The starting design was a 75-residue minibinder that lay with its second helix against a largely helical face of the target, a HEPN domain-containing protein from Cyanophyceae. No binder described here was made or assayed, so all structures and binding effects are computed.

Target sequence: MNDLSEARSLLNAANRDLRAMSGMTDSQVFADEIFGFHGQQTAEKALKAWISALGEVFPFTHDVAALLRIIEAKGYDVSSFWELAAFNDFAVRLRYAELENDVEPLDREQSIAMAQAIYQHVDNFISGQVSS

Starting binder: SDEFDPSDEEGIEFVRAFLPDSEKSDEEIVEAWRVYQEFIDSFADNGGEMTPEDRETYKKAAEVFGPVLGMDPDQ

Predicted starting complex, target first:
């Protein structure tokens, strides 16, 4: 049984993170860490909303790739969204980079576009479930 | 009562994973995390512009989350 109320609640929370990261374009004010954190939160919450809309119980994890694998296992095409896992890699790379003093910059426009895309896809999916 | 909701627990988990040597109590982390959520709600609602009040909540949250999120309290 799907839980569209839970799915909508999670997606609304994802949208709040998406709006926050979309406002963090100035890297002199907002570090990659805070920007990337909200990108990760957007992806995680949107994917959990999708799983909930499928009537499945999502695991308590921050691992975006694991969430994508659950959706793929249910027969849905996630091929456009594997790059979202980079948000998890950024958080791990940041911790690793502190030890090695090496940090790769995030492409903020691309990151926002990826986060917007998963948000919109799940919004469309949930809306289609209601009208059906 | 001392119950933390799931959002509060996210703040604690975040600090303990990335700052294992932090001397902040769970209560201090939760307070700062709630302040950070107030910042995010206002910042998101204002289209990504920081009000003077947002700068205060940002600064308060940075005392706990600055080392992890790269927050400069003087921004």
């Amino acid at each position: 049984m799907n839980d569209l109320s839970e799915a909508r609640s999670l997606l609304n929370a994802a949208n709040r993170d998406l709006r926050a990261m979309s406002g963090m374009t100035d890297s002199q004010v907002f570090a990659d860490e805070i920007f990337g954190f909200h990108g990760q939160q957007t992806a995680e919450k949107a994917l959990k909303a999708w799983i909930s809309a499928l009537g499945e119980v999502f695991p308590f994890t921050h691992d975006v790739a694991a969430l994508l694998r659950i959706i793929e296992a249910k027969g849905y095409d996630v091929s456009s969204f594997w790059e979202l896992a980079a948000f998890n890699d950024f958080a791990v790379r940041l911790r690793y980079a502190e030890l090695e003093n090496d940090v790769e910059p995030l492409d903020r426009e691309q990151s926002i576009a990826m986060a917007q895309a998963i948000y919109q896809h799940v919004d469309n999916f949930i809306s289609g479930q209601v009208s059906s | 009562s001392d119950e933390f909701d799931p959002s509060d627990e996210e703040g604690i988990e975040f600090v303990r994973a990335f700052l294992p040597d932090s001397e902040k109590s769970d209560e201090e982390i939760v307070e700062a995390w709630r302040v950070y959520q107030e910042f995010i709600d206002s910042f998101a609602d204002n289209g990504g512009e920081m009000t003077p009040e947002d700068r205060e909540t940002y600064k308060k949250a940075a005392e706990v989350f600055g080392p992890v999120l790269g927050m400069d309290p003087d921004q």

On that second helix, the binder's Phe43 rested against target Ala20, Gly23, Met24 and Phe30. Its Tyr36 and Ile40 met target His38, while its Asp41 and Asp45 formed salt bridges with target Arg16 and Arg19, respectively. Elsewhere, binder Met50 and Tyr58 flanked the target's Phe30, and binder Phe14, Trp33, Leu69 and Met71 covered the patch formed by target Ile34 and Phe37. Each step mutated the best design so far, the incumbent, and was compared with it.

The predicted interaction with the target suffered severely in the D41M/F43D/Y58W variant, for which no reliable complex emerged. The mutations removed the charge paired with target Arg16, put a carboxylate in Phe43's nonpolar site and enlarged the ring beside target Phe30. Any of these could have been responsible.

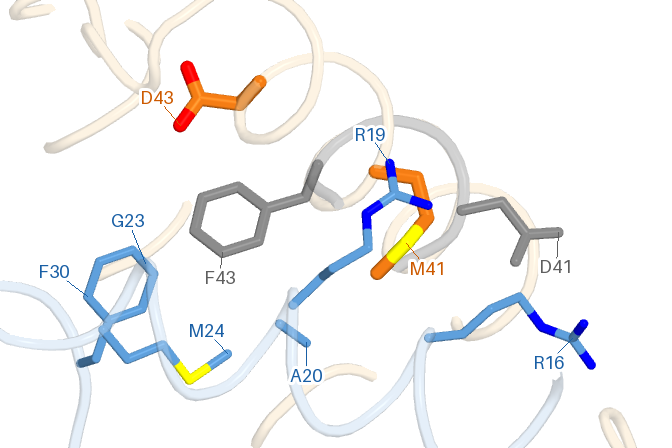
Close-up of F43D and D41M with target Arg16, Ala20, Met24 and Phe30, showing old side chains in gray, new ones in orange and target residues in blue. Here and below, any dashes link polar atoms that lie close in one sampled model; some don't hold up in repeat predictions, and the text doesn't count them.

According to the prediction, the F14Y/F43S variant bound worse than the incumbent. The binder moved, and its Tyr14, in the first helix, exchanged target Phe37 for hydrogen bonds to target Gln41, Glu44 and His62. Its Ser43 made no lasting contact, suggesting that the new polar bonds could not repay the lost nonpolar burial.

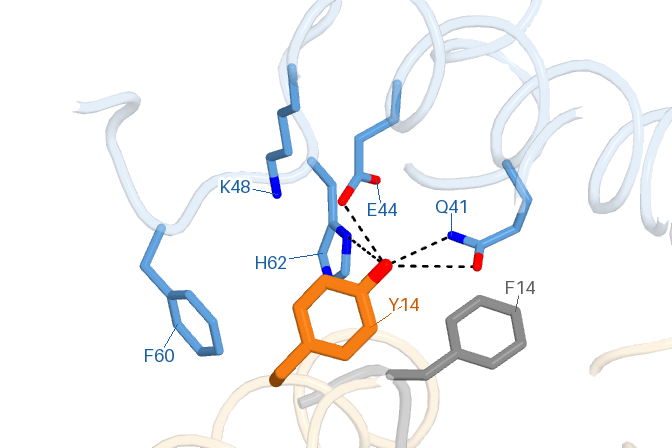
F14Y with target Gln41, Glu44 and His62, the old binder overlaid on the new pose.

In terms of binding, Y36L/F43Y presumably made the binder inferior to the incumbent. Its Leu36 still reached target Ile34 but had no hydroxyl to offer target His38. In the altered pose, binder Tyr43 retained only target Phe30, which binder Met50 and Tyr58 no longer met. Even an added hydroxyl may be awkward at position 43.

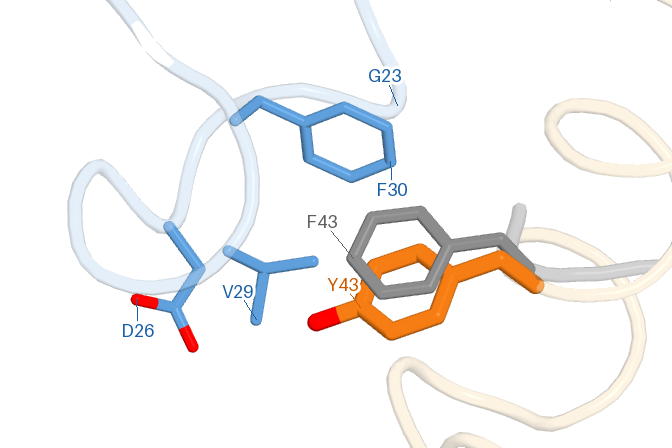
F43Y with target Gly23 and Phe30, the old binder overlaid on the new pose.

For the M50Q/Y58F/L69S variant, the computed affinity declined. Neither binder Gln50, in the loop after the second helix, nor Phe58, in the third helix, held target Phe30. Binder Ser69, in the C-terminal loop, made a backbone hydrogen bond to target Ala31 in place of Ile34, and gave up leucine's packing against target Ile34 and Phe37. Both hydrophobic patches thus lost cover.

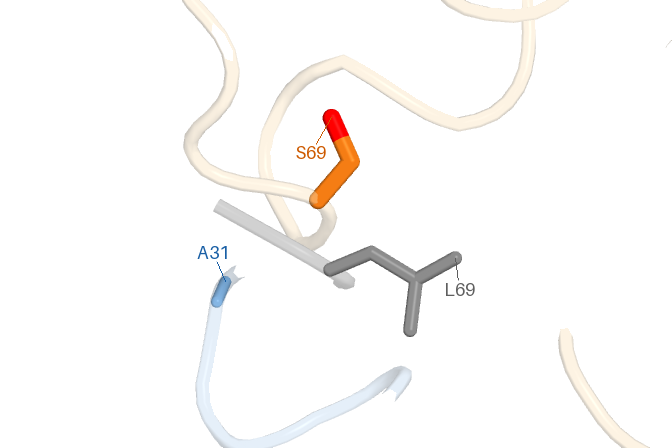
L69S with target Ala31, the old binder overlaid on the new pose.

Once G47N was introduced, the design became a tighter binder in the model, and the variant became the incumbent. Neither glycine nor asparagine at this loop position engaged the target, so the contacts do not explain the gain. An effect on the turn following the second helix is conceivable.

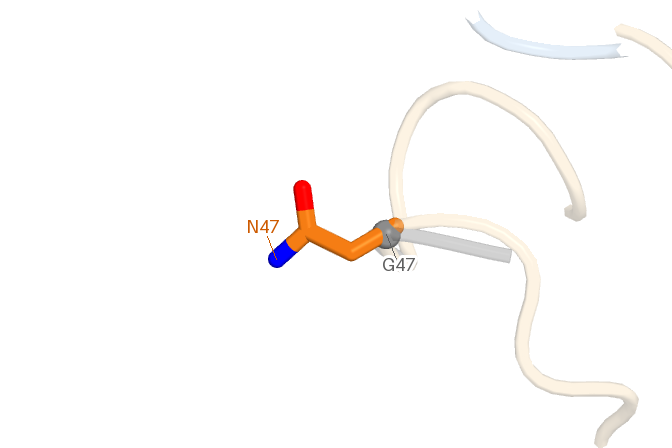
G47N, with no target residue near enough to be drawn.

The modelled interaction of the L19I/Y36I variant with the target suffered badly, and no dependable pose was found. Binder Leu19 had been a loop residue without a regular partner, whereas binder Tyr36 had met target Ile34 and His38. Losing the tyrosine is the likelier cause, although the change at position 19 could have disturbed the fold.

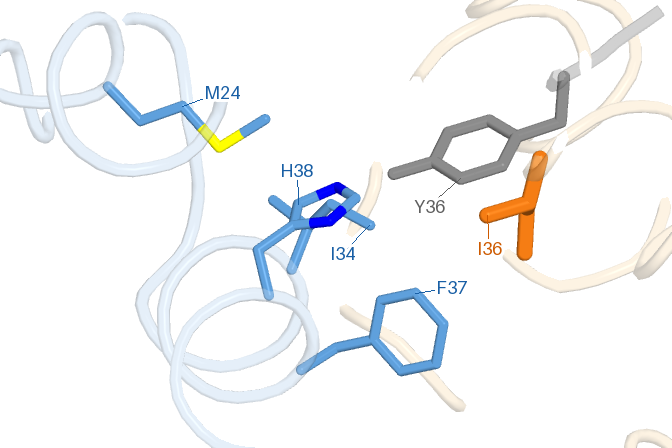
Y36I with target Met24, Ile34, Phe37 and His38.

The I40K/A44Q variant was predicted to bind far worse than the incumbent. Binder Lys40 gained a salt bridge with target Asp17 but left His38, and binder Gln44 hydrogen-bonded to the backbone of target Arg16 rather than Arg19. Meanwhile, binder Asp41 lost its salt bridge and Phe43 left target Ala20. The longer polar side chains apparently disrupted more than they added.

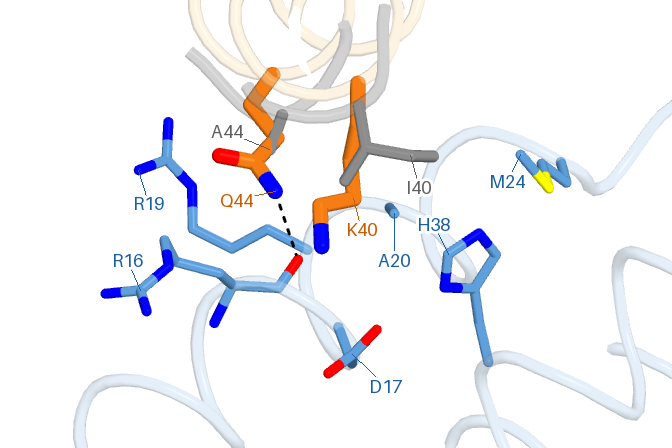
I40K and A44Q with target Arg16, Asp17, Arg19, Ala20 and His38.

E13Q/F43N/M71Q presumably left the binder greatly inferior to the incumbent. Binder Gln13 lost glutamate's faint contact with target His62, Gln71 lay against target Gln28 instead of Ile34, and Asn43 traded the ring's broad packing for a hydrogen bond to the target's Gly23 backbone. As the binder moved, its Tyr36 and Ile40 stopped packing against target His38, and its Glu10 approached the like-charged target Asp17.

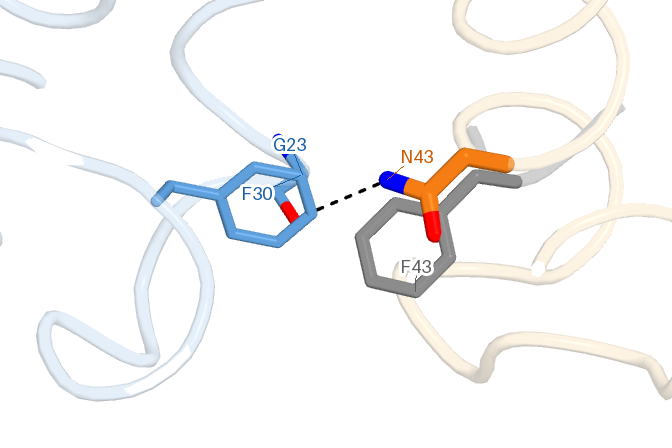
F43N with target Gly23 and Phe30, the old binder overlaid on the new pose.

For the E13P/F18I/A44F variant, the predicted affinity fell steeply. Binder Pro13 engaged nothing and may have strained the first helix, where Ile18 met target Phe37 instead of Val92 and Leu94. Binder Phe44 took up target Ala20, Gly23 and Met24, while its neighbour Phe43 lost Ala20. The two rings may have competed for one site in the rearranged complex.

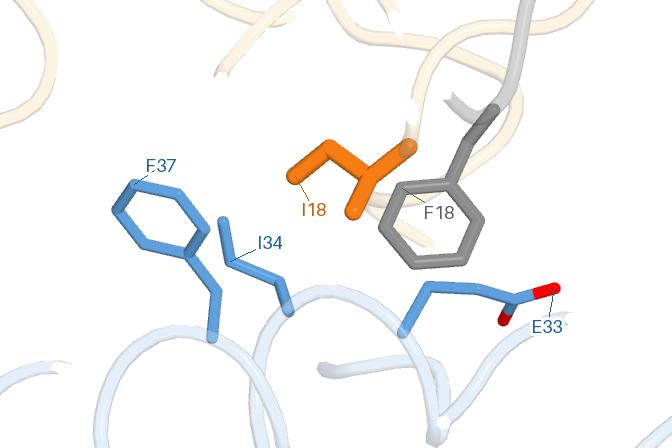
F18I with target Glu33, Ile34 and Phe37, the old binder overlaid on the new pose.

With I40L/M50L, the design became a weaker binder in the prediction. Its Leu50 preserved the contact with target Phe30, but its Leu40 only grazed target Arg16, Ala20 and His38, against which isoleucine had nestled. The binder shifted, and its Phe43 left target Ala20. This suggests that shape matters at position 40 as well as hydrophobicity.

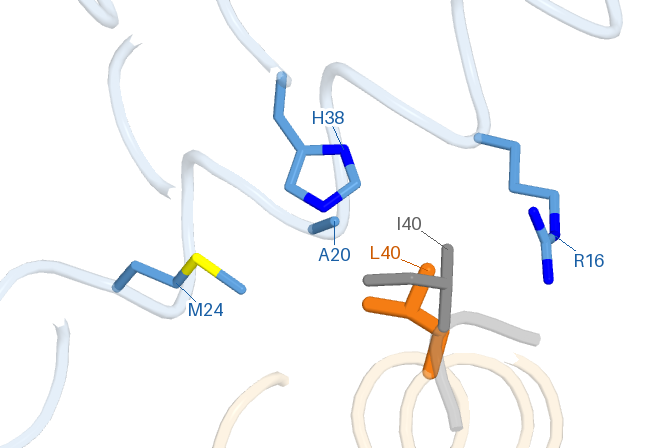
I40L with target Arg16, Ala20, Met24 and His38.

The computed interaction between the target and the Y58R variant suffered. Binder Arg58 hydrogen-bonded to the backbone of target Val29 but no longer lay against Phe30, and in the displaced pose binder Leu69 lost target Phe37. Binder Phe39 reached target Phe30 instead, which evidently did not make up for the tyrosine.

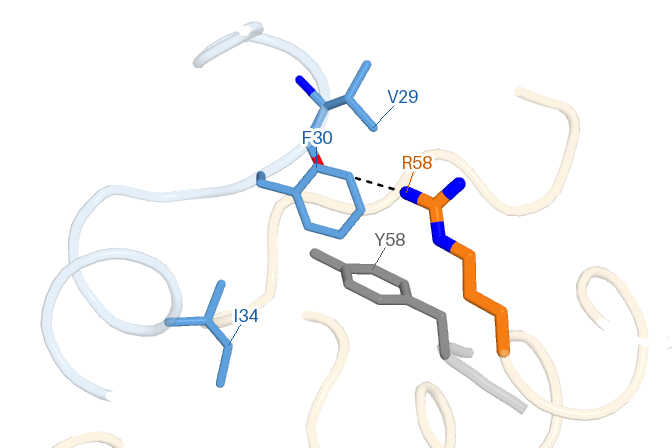
Y58R with target Val29, Phe30 and Ile34.

The prediction had the F14V/F18Y/L69R variant binding worse than the incumbent. Binder Val14 kept target Phe37, and Tyr18 joined it there, adding a hydrogen bond to target Gln40. Binder Arg69, however, only skimmed target Phe30, Ala31 and Glu33, and the repositioned Tyr36 left target Ile34. Uncovering Ile34 plausibly outweighed the gains.

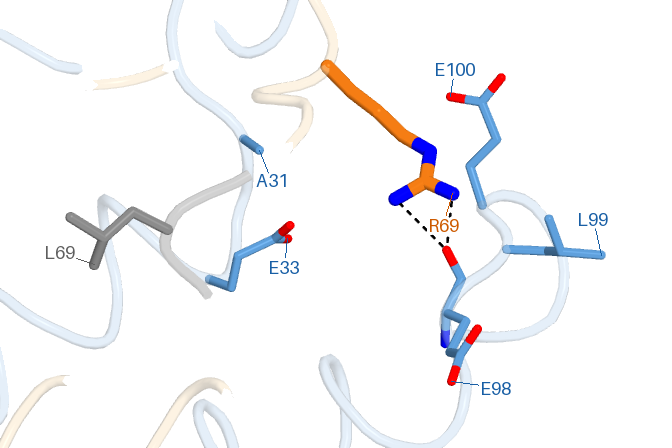
L69R with target Ala31 and Glu33, the old binder overlaid on the new pose.

As a ligand for the target, the F43M variant was presumably far inferior to the incumbent. Binder Met43 reached target Gly23 and Phe30 but not Ala20 or Met24. The pose changed, costing binder Ile40 its hold on target His38 and Asp41 its salt bridge. Since this mutation stood alone, it suggests that the broad, rigid ring seats the whole helix in a way that a flexible hydrophobic chain cannot.

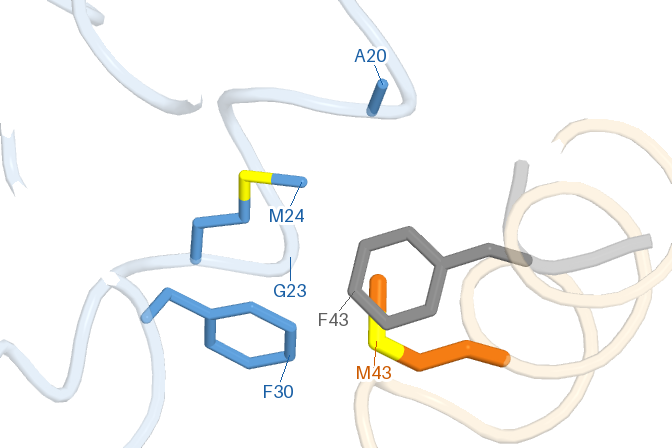
F43M with target Ala20, Gly23, Met24 and Phe30.

For the G48L/L69R variant, the modelled affinity dropped sharply, and no credible complex was obtained. Binder Gly48, in a loop, had just brushed target Gly23, so leucine may have crowded the site or strained the turn. Arginine again replaced the leucine covering target Ile34 and Phe37, and the two effects could not be separated.

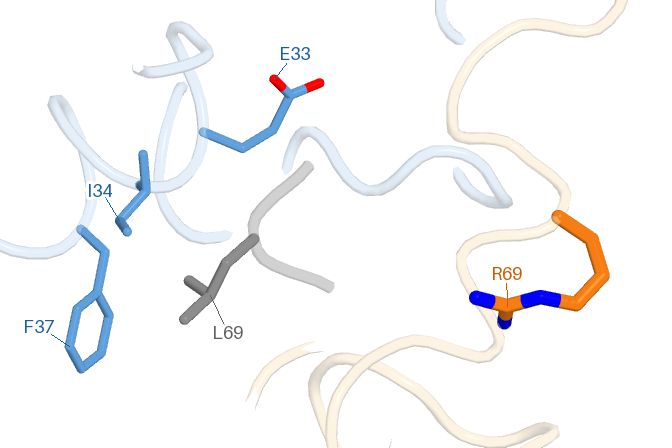
L69R with target Glu33, Ile34 and Phe37, the variant overlaid on the earlier design's pose.

Once F4Y/F65L/M71K was introduced, the design was expected to bind more tightly, and it became the incumbent. Binder positions 4, near the N-terminus, and 65, in the third helix, had no stable target contact before or after, while Lys71 left target Ile34 and merely brushed Gln28. In the new pose, binder Phe14 gained target Glu33 and Ile34 and Phe18 gained Glu33, although Leu69 left target Phe37. This reseating may explain the benefit, but no single mutation can be credited.

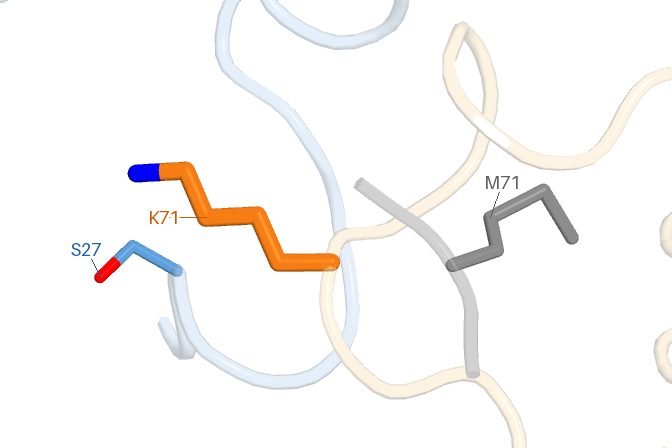
M71K with target Ser27, the old binder overlaid on the new pose.

The predicted interaction with the target suffered in the M50E variant. Binder Met50 had leaned on target Phe30, whereas glutamate found no lasting partner. A carboxylate is presumably better off in water than against an aromatic ring.

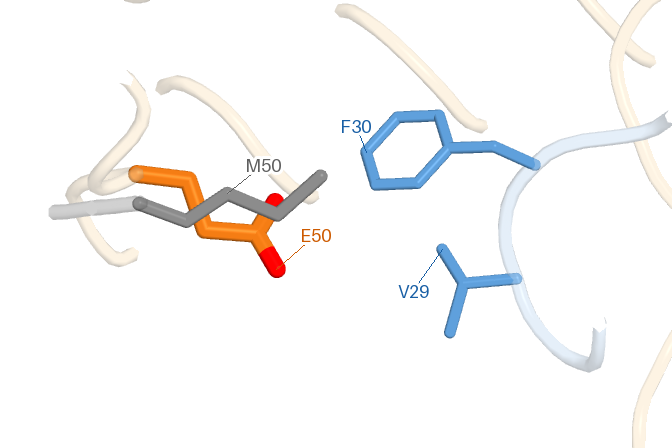
M50E with target Val29 and Phe30.

According to the prediction, the E3P/P52D variant bound better than the incumbent, which it replaced. Neither binder position engaged the target before or after, but binder Tyr4 now settled against target Ser9, Leu10 and Ala13. Proline may have stiffened the N-terminal loop, and aspartate may suit the start of the third helix; neither was tried alone.

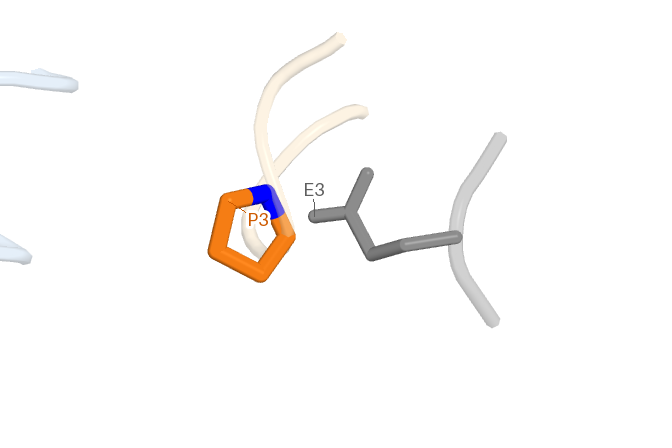
E3P, the old binder overlaid on the new pose, with no target residue near enough to be drawn.

In terms of binding, F18I presumably left the binder on par with the incumbent, which was retained. Binder Ile18 kept target Glu33 but not Phe90 or Leu94, and binder Val68 lost a backbone hydrogen bond to target Ile34. These contacts appeared to contribute little in this background.

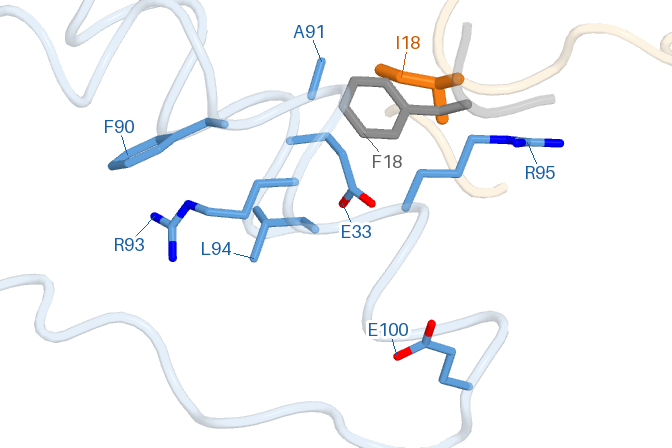
F18I with target Glu33, Phe90 and Leu94.

For the E10A/A17S/F39H variant, the computed affinity declined greatly. In the first helix, binder Ala10 lay against target Phe37 instead of hydrogen-bonding to His62, and Ser17 only grazed target Arg95. Binder His39 lost phenylalanine's contact with target Phe30. The binder also moved, detaching its Tyr4 from the target, and a regained salt bridge between its Asp45 and target Arg19 did not appear to compensate.

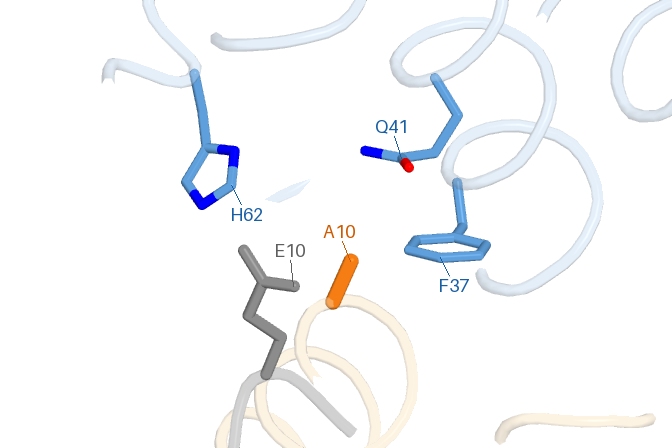
E10A with target Phe37, Gln41 and His62.

The best design overall therefore carried E3P/F4Y/G47N/P52D/F65L/M71K. It had a confidently modelled interface and was predicted to bind far better than the starting design.

Final binder: SDPYDPSDEEGIEFVRAFLPDSEKSDEEIVEAWRVYQEFIDSFADNNGEMTDEDRETYKKAAEVLGPVLGKDPDQ

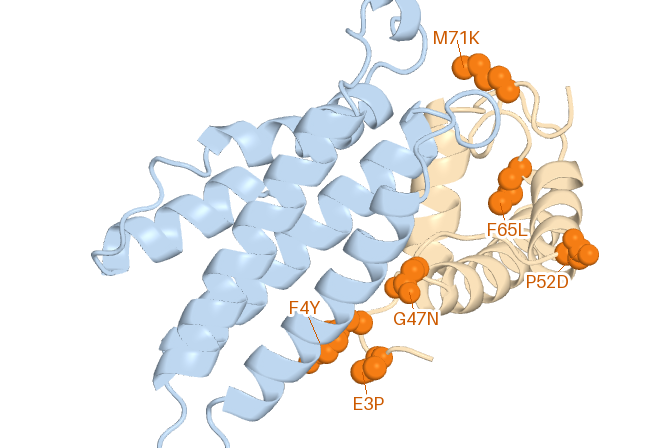
The final complex, with the target in pale blue, the binder in pale orange and side chains that differ from the start as orange spheres.

The predictions favor a binder whose second helix keeps Phe43 against target Ala20, Gly23, Met24 and Phe30. Every variant that replaced it fared worse, including methionine on its own. Around target Phe30, they favor a nonpolar side chain at binder position 50 and tyrosine at 58, since a charged replacement at either was enough to weaken predicted binding. With less certainty, because these positions changed only alongside others, they favor binder Tyr36 and Ile40 at target His38, an acidic residue at 41 facing target Arg16, a small one at 44 and leucine at 69 over target Ile34. The same caution applies to binder Glu10 at target His62, Phe39 at target Phe30 and Phe14 across target Ile34 and Phe37, whereas binder position 18 tolerated a smaller hydrophobic residue.

The predicted gains came from mutations outside this core, together with new packing by the first helix and by binder Tyr4 against target Ser9, Leu10 and Ala13. The predictions thus favor refining the binder's loops and periphery while leaving its hydrophobic centre intact, and they argue against crowding that centre or trading its packing for isolated hydrogen bonds and salt bridges.